The site on this BrnT family toxin poses a mixed chemical problem: exposed nonpolar side chains lie among acidic groups and open stretches of backbone. A binder has to cover the greasy parts while compensating any polar group that it takes away from water.

Target sequence: MKPTAVVRSGVVTTRRAGDFEWDEAKARVNLIKHGVTFEEALTAFADPLAIDAPDRYLPGRYVLIGNSARGRVLFVVYEERLNSIRLISARKSSPIQRRKYEEGLDAS

Starting minibinder sequence: SRNEEKLARNLERFLRFSDGPDQPDPSVLEFLRRVVELARNGRAEGAARELYFLAERYPEIVRAAMARMTPEEREAAERFLAEERAAR

Modelled complex:
Amino acid sequence: MKPTAVVRSGVVTTRRAGDFEWDEAKARVNLIKHGVTFEEALTAFADPLAIDAPDRYLPGRYVLIGNSARGRVLFVVYEERLNSIRLISARKSSPIQRRKYEEGLDAS
Amino acid sequence: SRNEEKLARNLERFLRFSDGPDQPDPSVLEFLRRVVELARNGRAEGAARELYFLAERYPEIVRAAMARMTPEEREAAERFLAEERAAR
């Protein structure tokens, strides 16, 4: 299946997958640096117990800590667009972030 | 509870993009499958209540999604909805 959108000129190429979009070049860099594809990262948004909060340092950006379809807890930075969620970066959660996530799983 | 607030917020993020009752967005289906699993495992207080709320507010989307679940998932979801309905 061909990509939804591709731009050839060295300019930003935005890929779309349902409600999600991202810069393809940044997705490739993210995979090399962090070992996480944006295809996996978007699955963490389906985690009902994901932590979702404003980014501490960058206004207009948000952080999601959630369990991906591959069963790992990710730390995902994103922005909201009018009609989509734009993925900025994704990596495995740190021990501190994972503990915050696990504390939120208590059933009591 | 805090889990109920997380569930509601996380679902509402997807519903802005939902196409309606004929074919639920794959993200909504996956979300609902995970809600059922949380309720089955007892890992999140309020998961069954949140499923009930969703079925009340978005009945066609929930019905369409449940039709696409496995028989085991669907039967569990139906049981949770019936129990929540009876508790009210």

All structures and effects here came from computing and comparing complexes, and none was measured. At the start, the binder's first two helices lay across the target's Phe45 to Ala50 stretch, with helix 1 also reaching Asp52 and the region from Glu80 to Ile85. Each step altered the best design so far, the template.

The paired helix 1 swaps N3F and F17I were predicted to impair binding severely. Binder Asn3 had rested on target Leu49, and binder Phe17 on target Asp19, Asn83 and Ser84. The variant could not be placed reliably, and neither swap could be blamed alone.

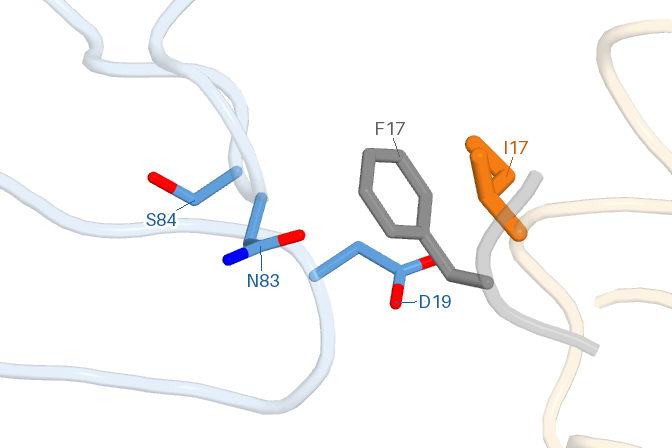
F17I near target Asp19, Asn83 and Ser84, with the variant laid onto the earlier pose, the old side chain gray, the new one orange and target residues blue. Dashes in these pictures mark polar contacts in a single prediction; the text goes by what most predictions agree on, which may be fewer bonds.

With N10Y, the design was expected to be a far weaker binder. Asn10 in helix 1 had hydrogen-bonded to the backbone of target Pro48 and Ala50, and the variant found no dependable pose. A short amide suits exposed backbone, whereas tyrosine was probably too long to reproduce that geometry.

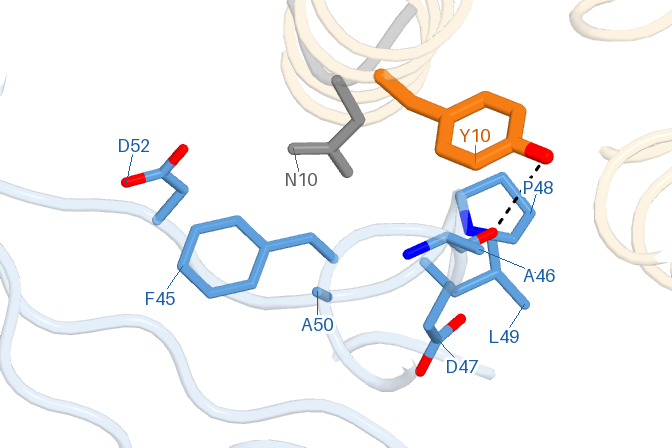
N10Y beside the target's Phe45 to Ala50 stretch and Asp52.

F14I was predicted to bind much more weakly. Phe14 in helix 1 had nestled against target Phe20, Phe45 and Ala46, and with isoleucine the docking became uncertain. Both residues are nonpolar, so shape was the likelier problem: isoleucine branches at its beta carbon, right beside the backbone.

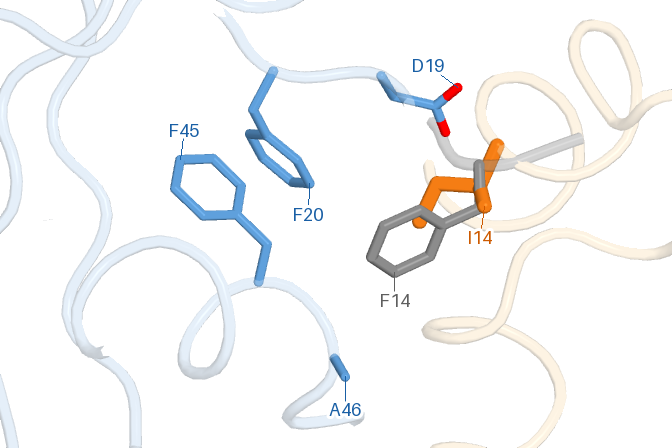
F14I laid onto the earlier pose, with target Asp19, Phe20, Phe45 and Ala46.

The loop swap D25S was predicted to improve binding and gave a new template. Binder Asp25 had held a negative charge near target Asp19. Serine hydrogen-bonded to that aspartate instead, and binder Ser27 joined in, although binder Arg13 lost its bond to the backbone of target Phe45. Trading repulsion for a donor plausibly explained the gain.

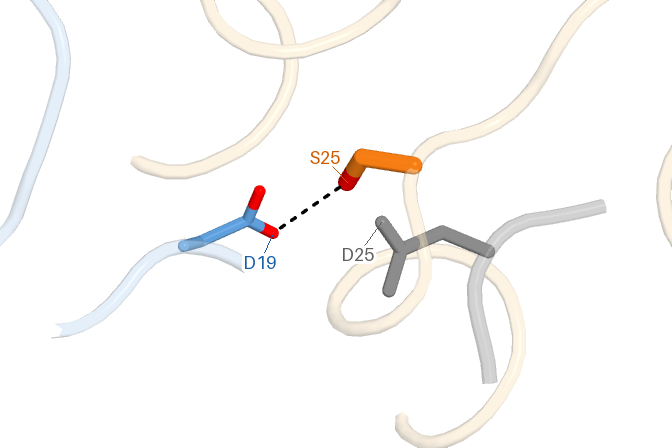
D25S next to target Asp19.

F17V gave what was expected to be a much weaker binder. The binder's ring had covered target Asp19, Asn83, Ser84 and Ile85, and no trustworthy arrangement emerged with valine. Its short reach may have mattered, as may its beta branch, which sits poorly in a helix.

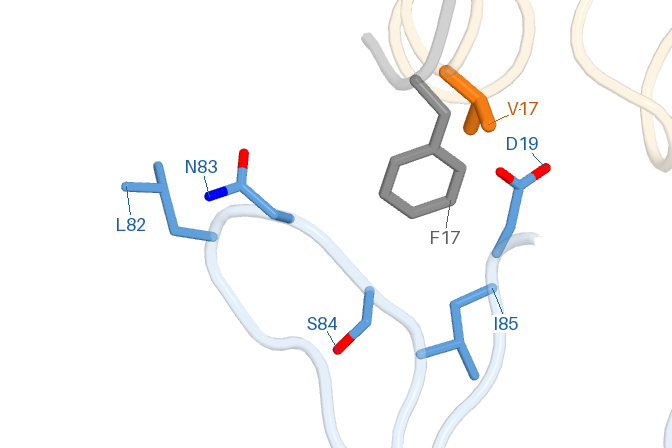
F17V laid onto the earlier pose, with target Asp19 and Leu82 to Ile85.

S27R was predicted to impair binding greatly. Ser27, early in helix 2, had hydrogen-bonded to target Asp19 through both backbone and side chain. Arginine merely leaned on target Asp19 and Phe20, and the bond from binder Ser25 vanished too. Despite its complementary charge, the long side chain apparently disrupted a compact polar arrangement.

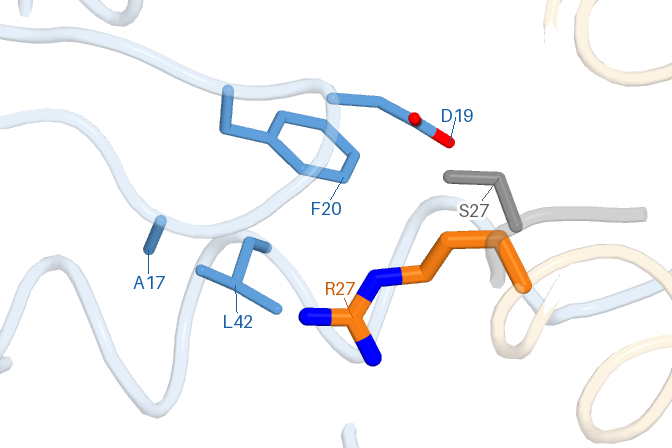
S27R among target Ala17, Asp19, Phe20 and Leu42.

Together, L7M and L11F in helix 1 were predicted to tighten binding, and both were carried forward. Binder Leu7 had touched target Pro48, while the longer, more flexible methionine reached Leu49 as well. Position 11 made no consistent target contact before or after. Wider nonpolar coverage could explain the result, but so could an effect of Phe11 within the binder.

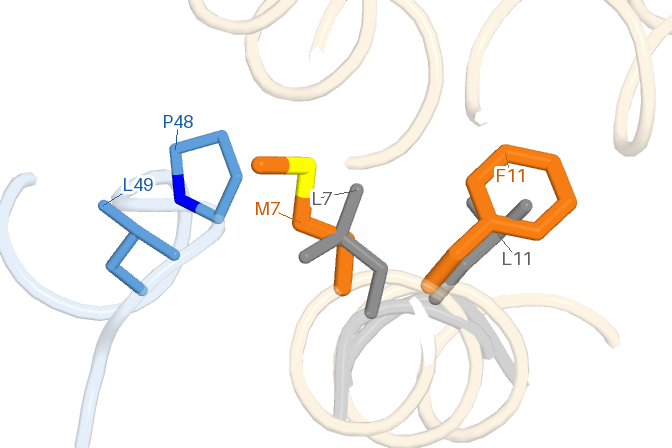
L7M and L11F, with target Pro48 and Leu49.

V35L in helix 2 was expected to make a stronger binder and entered the template. Both side chains lay against target Pro48, so the contacts did not explain the improvement. Leucine may have fitted more snugly or supported the helix better.

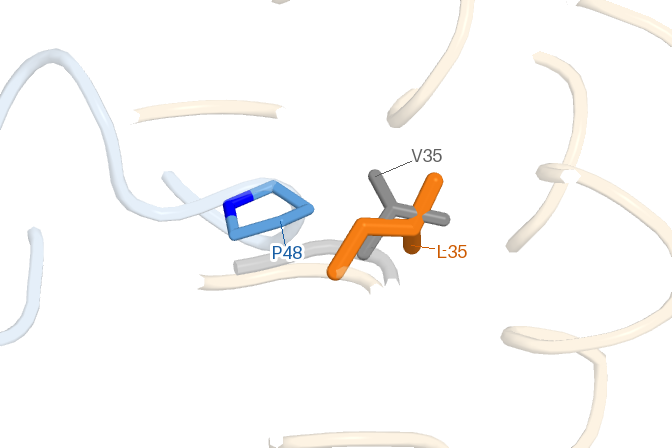
V35L beside target Pro48.

The F14L variant was predicted to bind more tightly and became the template. Binder position 14 met target Phe45 both before and after. Elsewhere, binder Arg13 gained contact with target Ile85, binder Phe31 replaced Arg34 against target Asp47, and binder Ser27 lost a hydrogen bond to target Asp19. Set against F14I, admittedly on an earlier template, this suggested that the ring was dispensable but the position of the branch mattered.

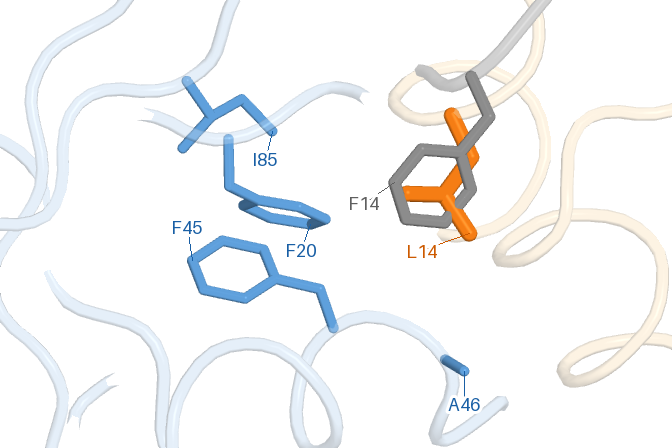
F14L with target Phe20, Phe45, Ala46 and Ile85.

K6Q left predicted binding about the same and was not kept. Lys6 in helix 1 had lain along target Leu49 and Ala50. Glutamine stayed against Leu49 and hydrogen-bonded to the backbone of both, perhaps only repaying the cost of displacing water.

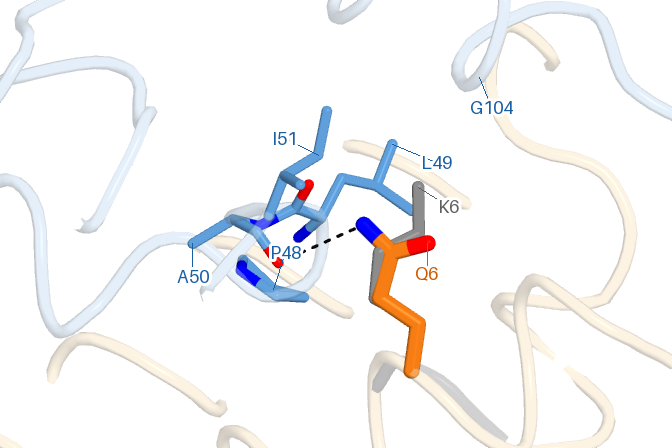
K6Q near target Pro48 to Ile51 and Gly104.

Combining R13W with R43M was predicted to weaken binding. Arg13 in helix 1 had formed a salt bridge with target Asp52 and a hydrogen bond with Tyr78. Tryptophan instead lay against target Phe45, Tyr78 and Ile85 and bonded to Glu80, while binder Ser25 let go of target Asp19. Binder loop position 43 only grazed target Leu105 either way, making the lost salt bridge a reasonable but unproven suspect.

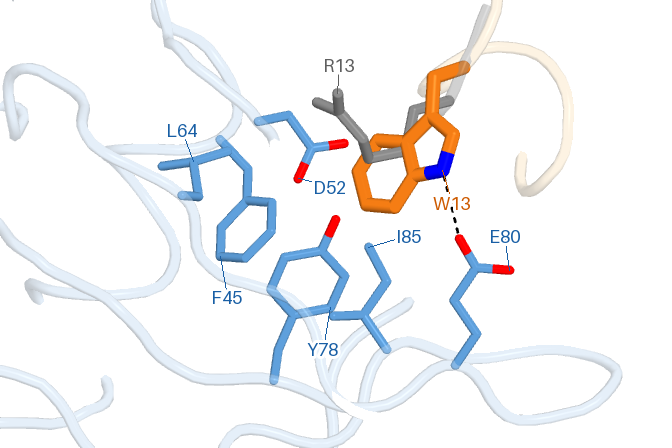
R13W among target Phe45, Asp52, Tyr78, Glu80 and Ile85.

K6V with F17K was expected to bind about as well as the template, which stayed in place. Binder Val6 kept target Leu49 but not Ala50, and binder Lys17 made no lasting target contact. Unless one swap offset the other, the ring's contacts were expendable in this template, hinting that valine's earlier penalty at position 17 owed more to branching.

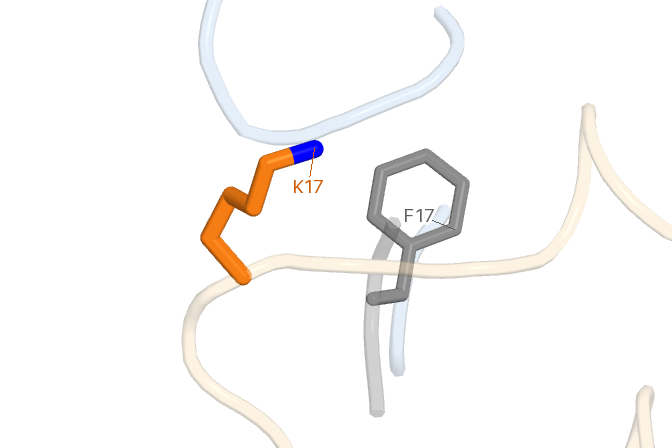
F17K, with the old binder laid onto the new pose and no target residue near enough to draw.

F17H also made little difference to predicted binding and was set aside. Histidine retained the binder's contact with target Asn83, Ser84 and Ile85, left Asp19, and hydrogen-bonded to Glu80 and the backbone of Arg81 and Ser84. Binder Asn3 meanwhile lost its bond to target Gly104. A polar ring seemed acceptable here without offering a net advantage.

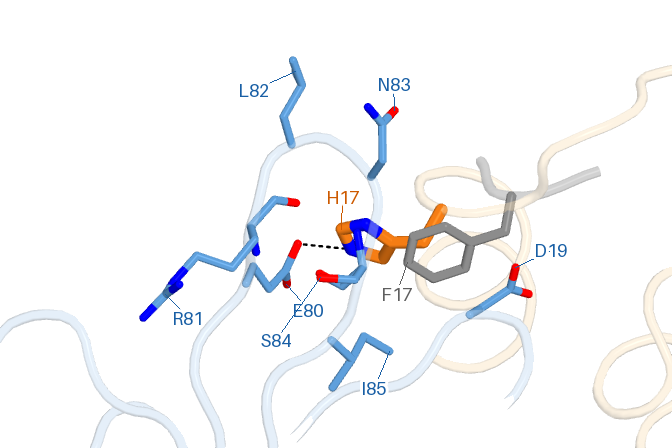
F17H with target Asp19 and Glu80 to Ile85.

After R43E, predicted binding was essentially unchanged, and the template stood. The binder loop gave up its glancing contact with target Leu105. Elsewhere, binder Arg9 formed a salt bridge with target Asp52, while binder Arg13 lost its packing there. Tolerance of a charge reversal suggested that position 43 was peripheral.

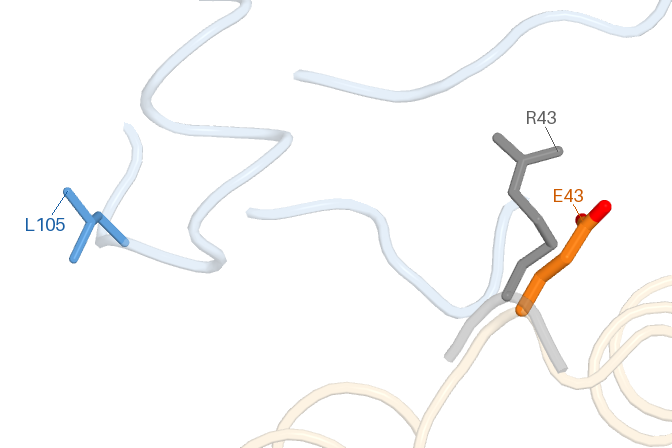
R43E and target Leu105.

F31I was predicted to weaken binding drastically. Phe31 in helix 2 had spanned target Ala46, Asp47 and Pro48, and the variant had no reliable placement. Aromatic faces sit well against proline and peptide backbone, and beta-branched isoleucine probably could not supply that broad surface.

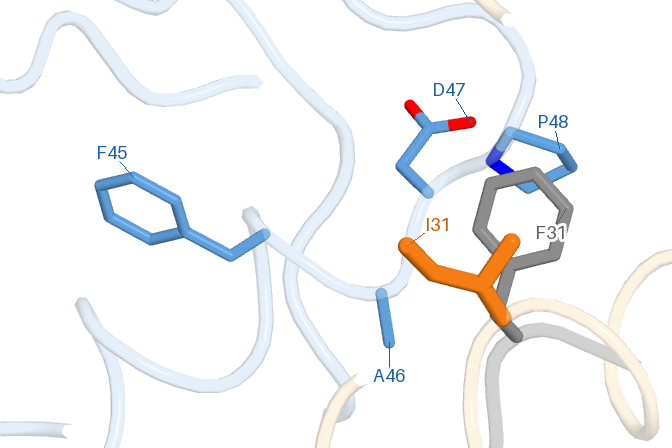
F31I beside target Phe45, Ala46, Asp47 and Pro48.

N3V was expected to be neither a stronger nor a weaker binder and was not adopted. Binder Asn3 had touched target Leu49 and hydrogen-bonded to the backbone of Gly104, whereas valine only brushed those residues and Ala107. Either the lost contacts mattered little, or a new bond from binder Lys6 to the target's Leu49 backbone compensated.

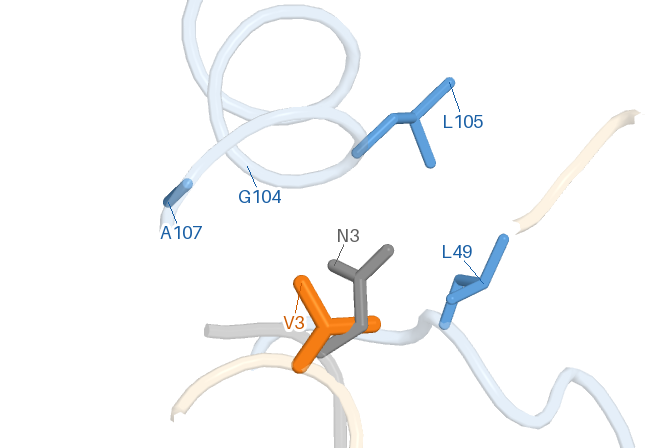
N3V with target Leu49, Gly104, Leu105 and Ala107.

The pair M7W and R13M was predicted to bind far more weakly. Binder Trp7 preserved methionine's contacts with target Pro48 and Leu49 and added a bond to the Pro48 backbone. Binder Met13 still touched target Ile85 but lacked arginine's links to Asp52 and Tyr78. Both variants without Arg13 thus fared worse, consistent with a role for its charge, although neither isolated it and the bulk of Trp7 may have contributed here.

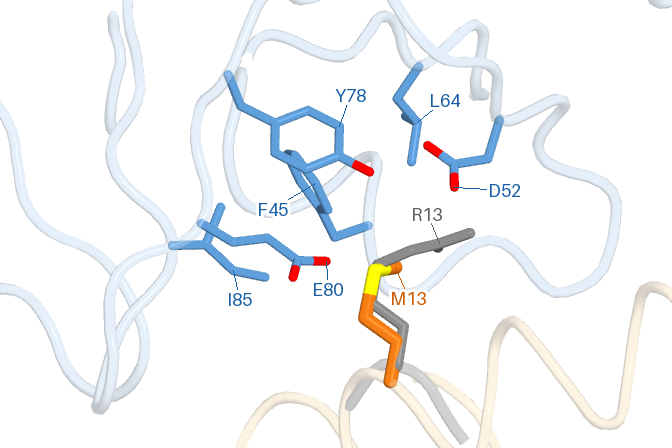
R13M among target Phe45, Asp52, Tyr78, Glu80 and Ile85.

The best design overall carried L7M, L11F, F14L, D25S and V35L, and was predicted to bind far more tightly than the start, with a confidently modelled interface.

Its sequence: SRNEEKMARNFERLLRFSDGPDQPSPSVLEFLRRLVELARNGRAEGAARELYFLAERYPEIVRAAMARMTPEEREAAERFLAEERAAR

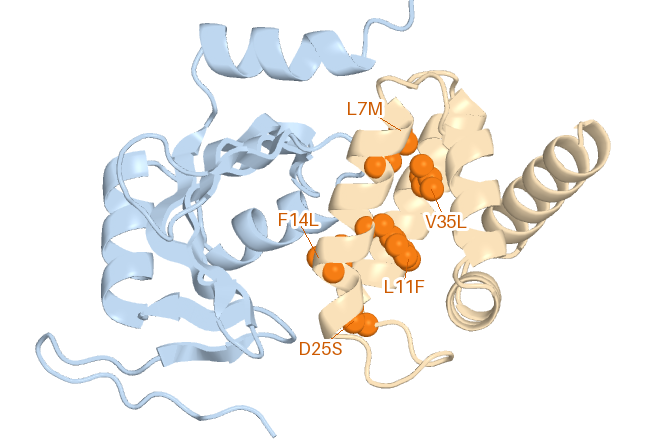
The whole final complex, with the target pale blue, the binder pale orange and side chains that differ from the start as orange spheres.

For this target, the predictions favored a nonpolar cover over Phe45, Ala46, Pro48 and Leu49, supplied by binder Met7, Leu14, Phe31 and Leu35, along with the untested Leu38. Around it they favored well-matched polar groups: a short amide at binder position 10 for the target's Pro48 and Ala50 backbone, serines at 25 and 27 near target Asp19, and probably arginine at 13 for target Asp52 and Tyr78. Binder position 17 accepted phenylalanine or histidine, and lysine in a paired swap, while positions 3, 6 and 43 tolerated some change without benefit.

The predictions argued against an acid at binder position 25, bulky replacements at 10 and 27, and beta-branched residues at 14, 17 and 31. Extra hydrogen bonds alone did not ensure tighter predicted binding, which seemed to depend more on side-chain shape and on relieving charge repulsion.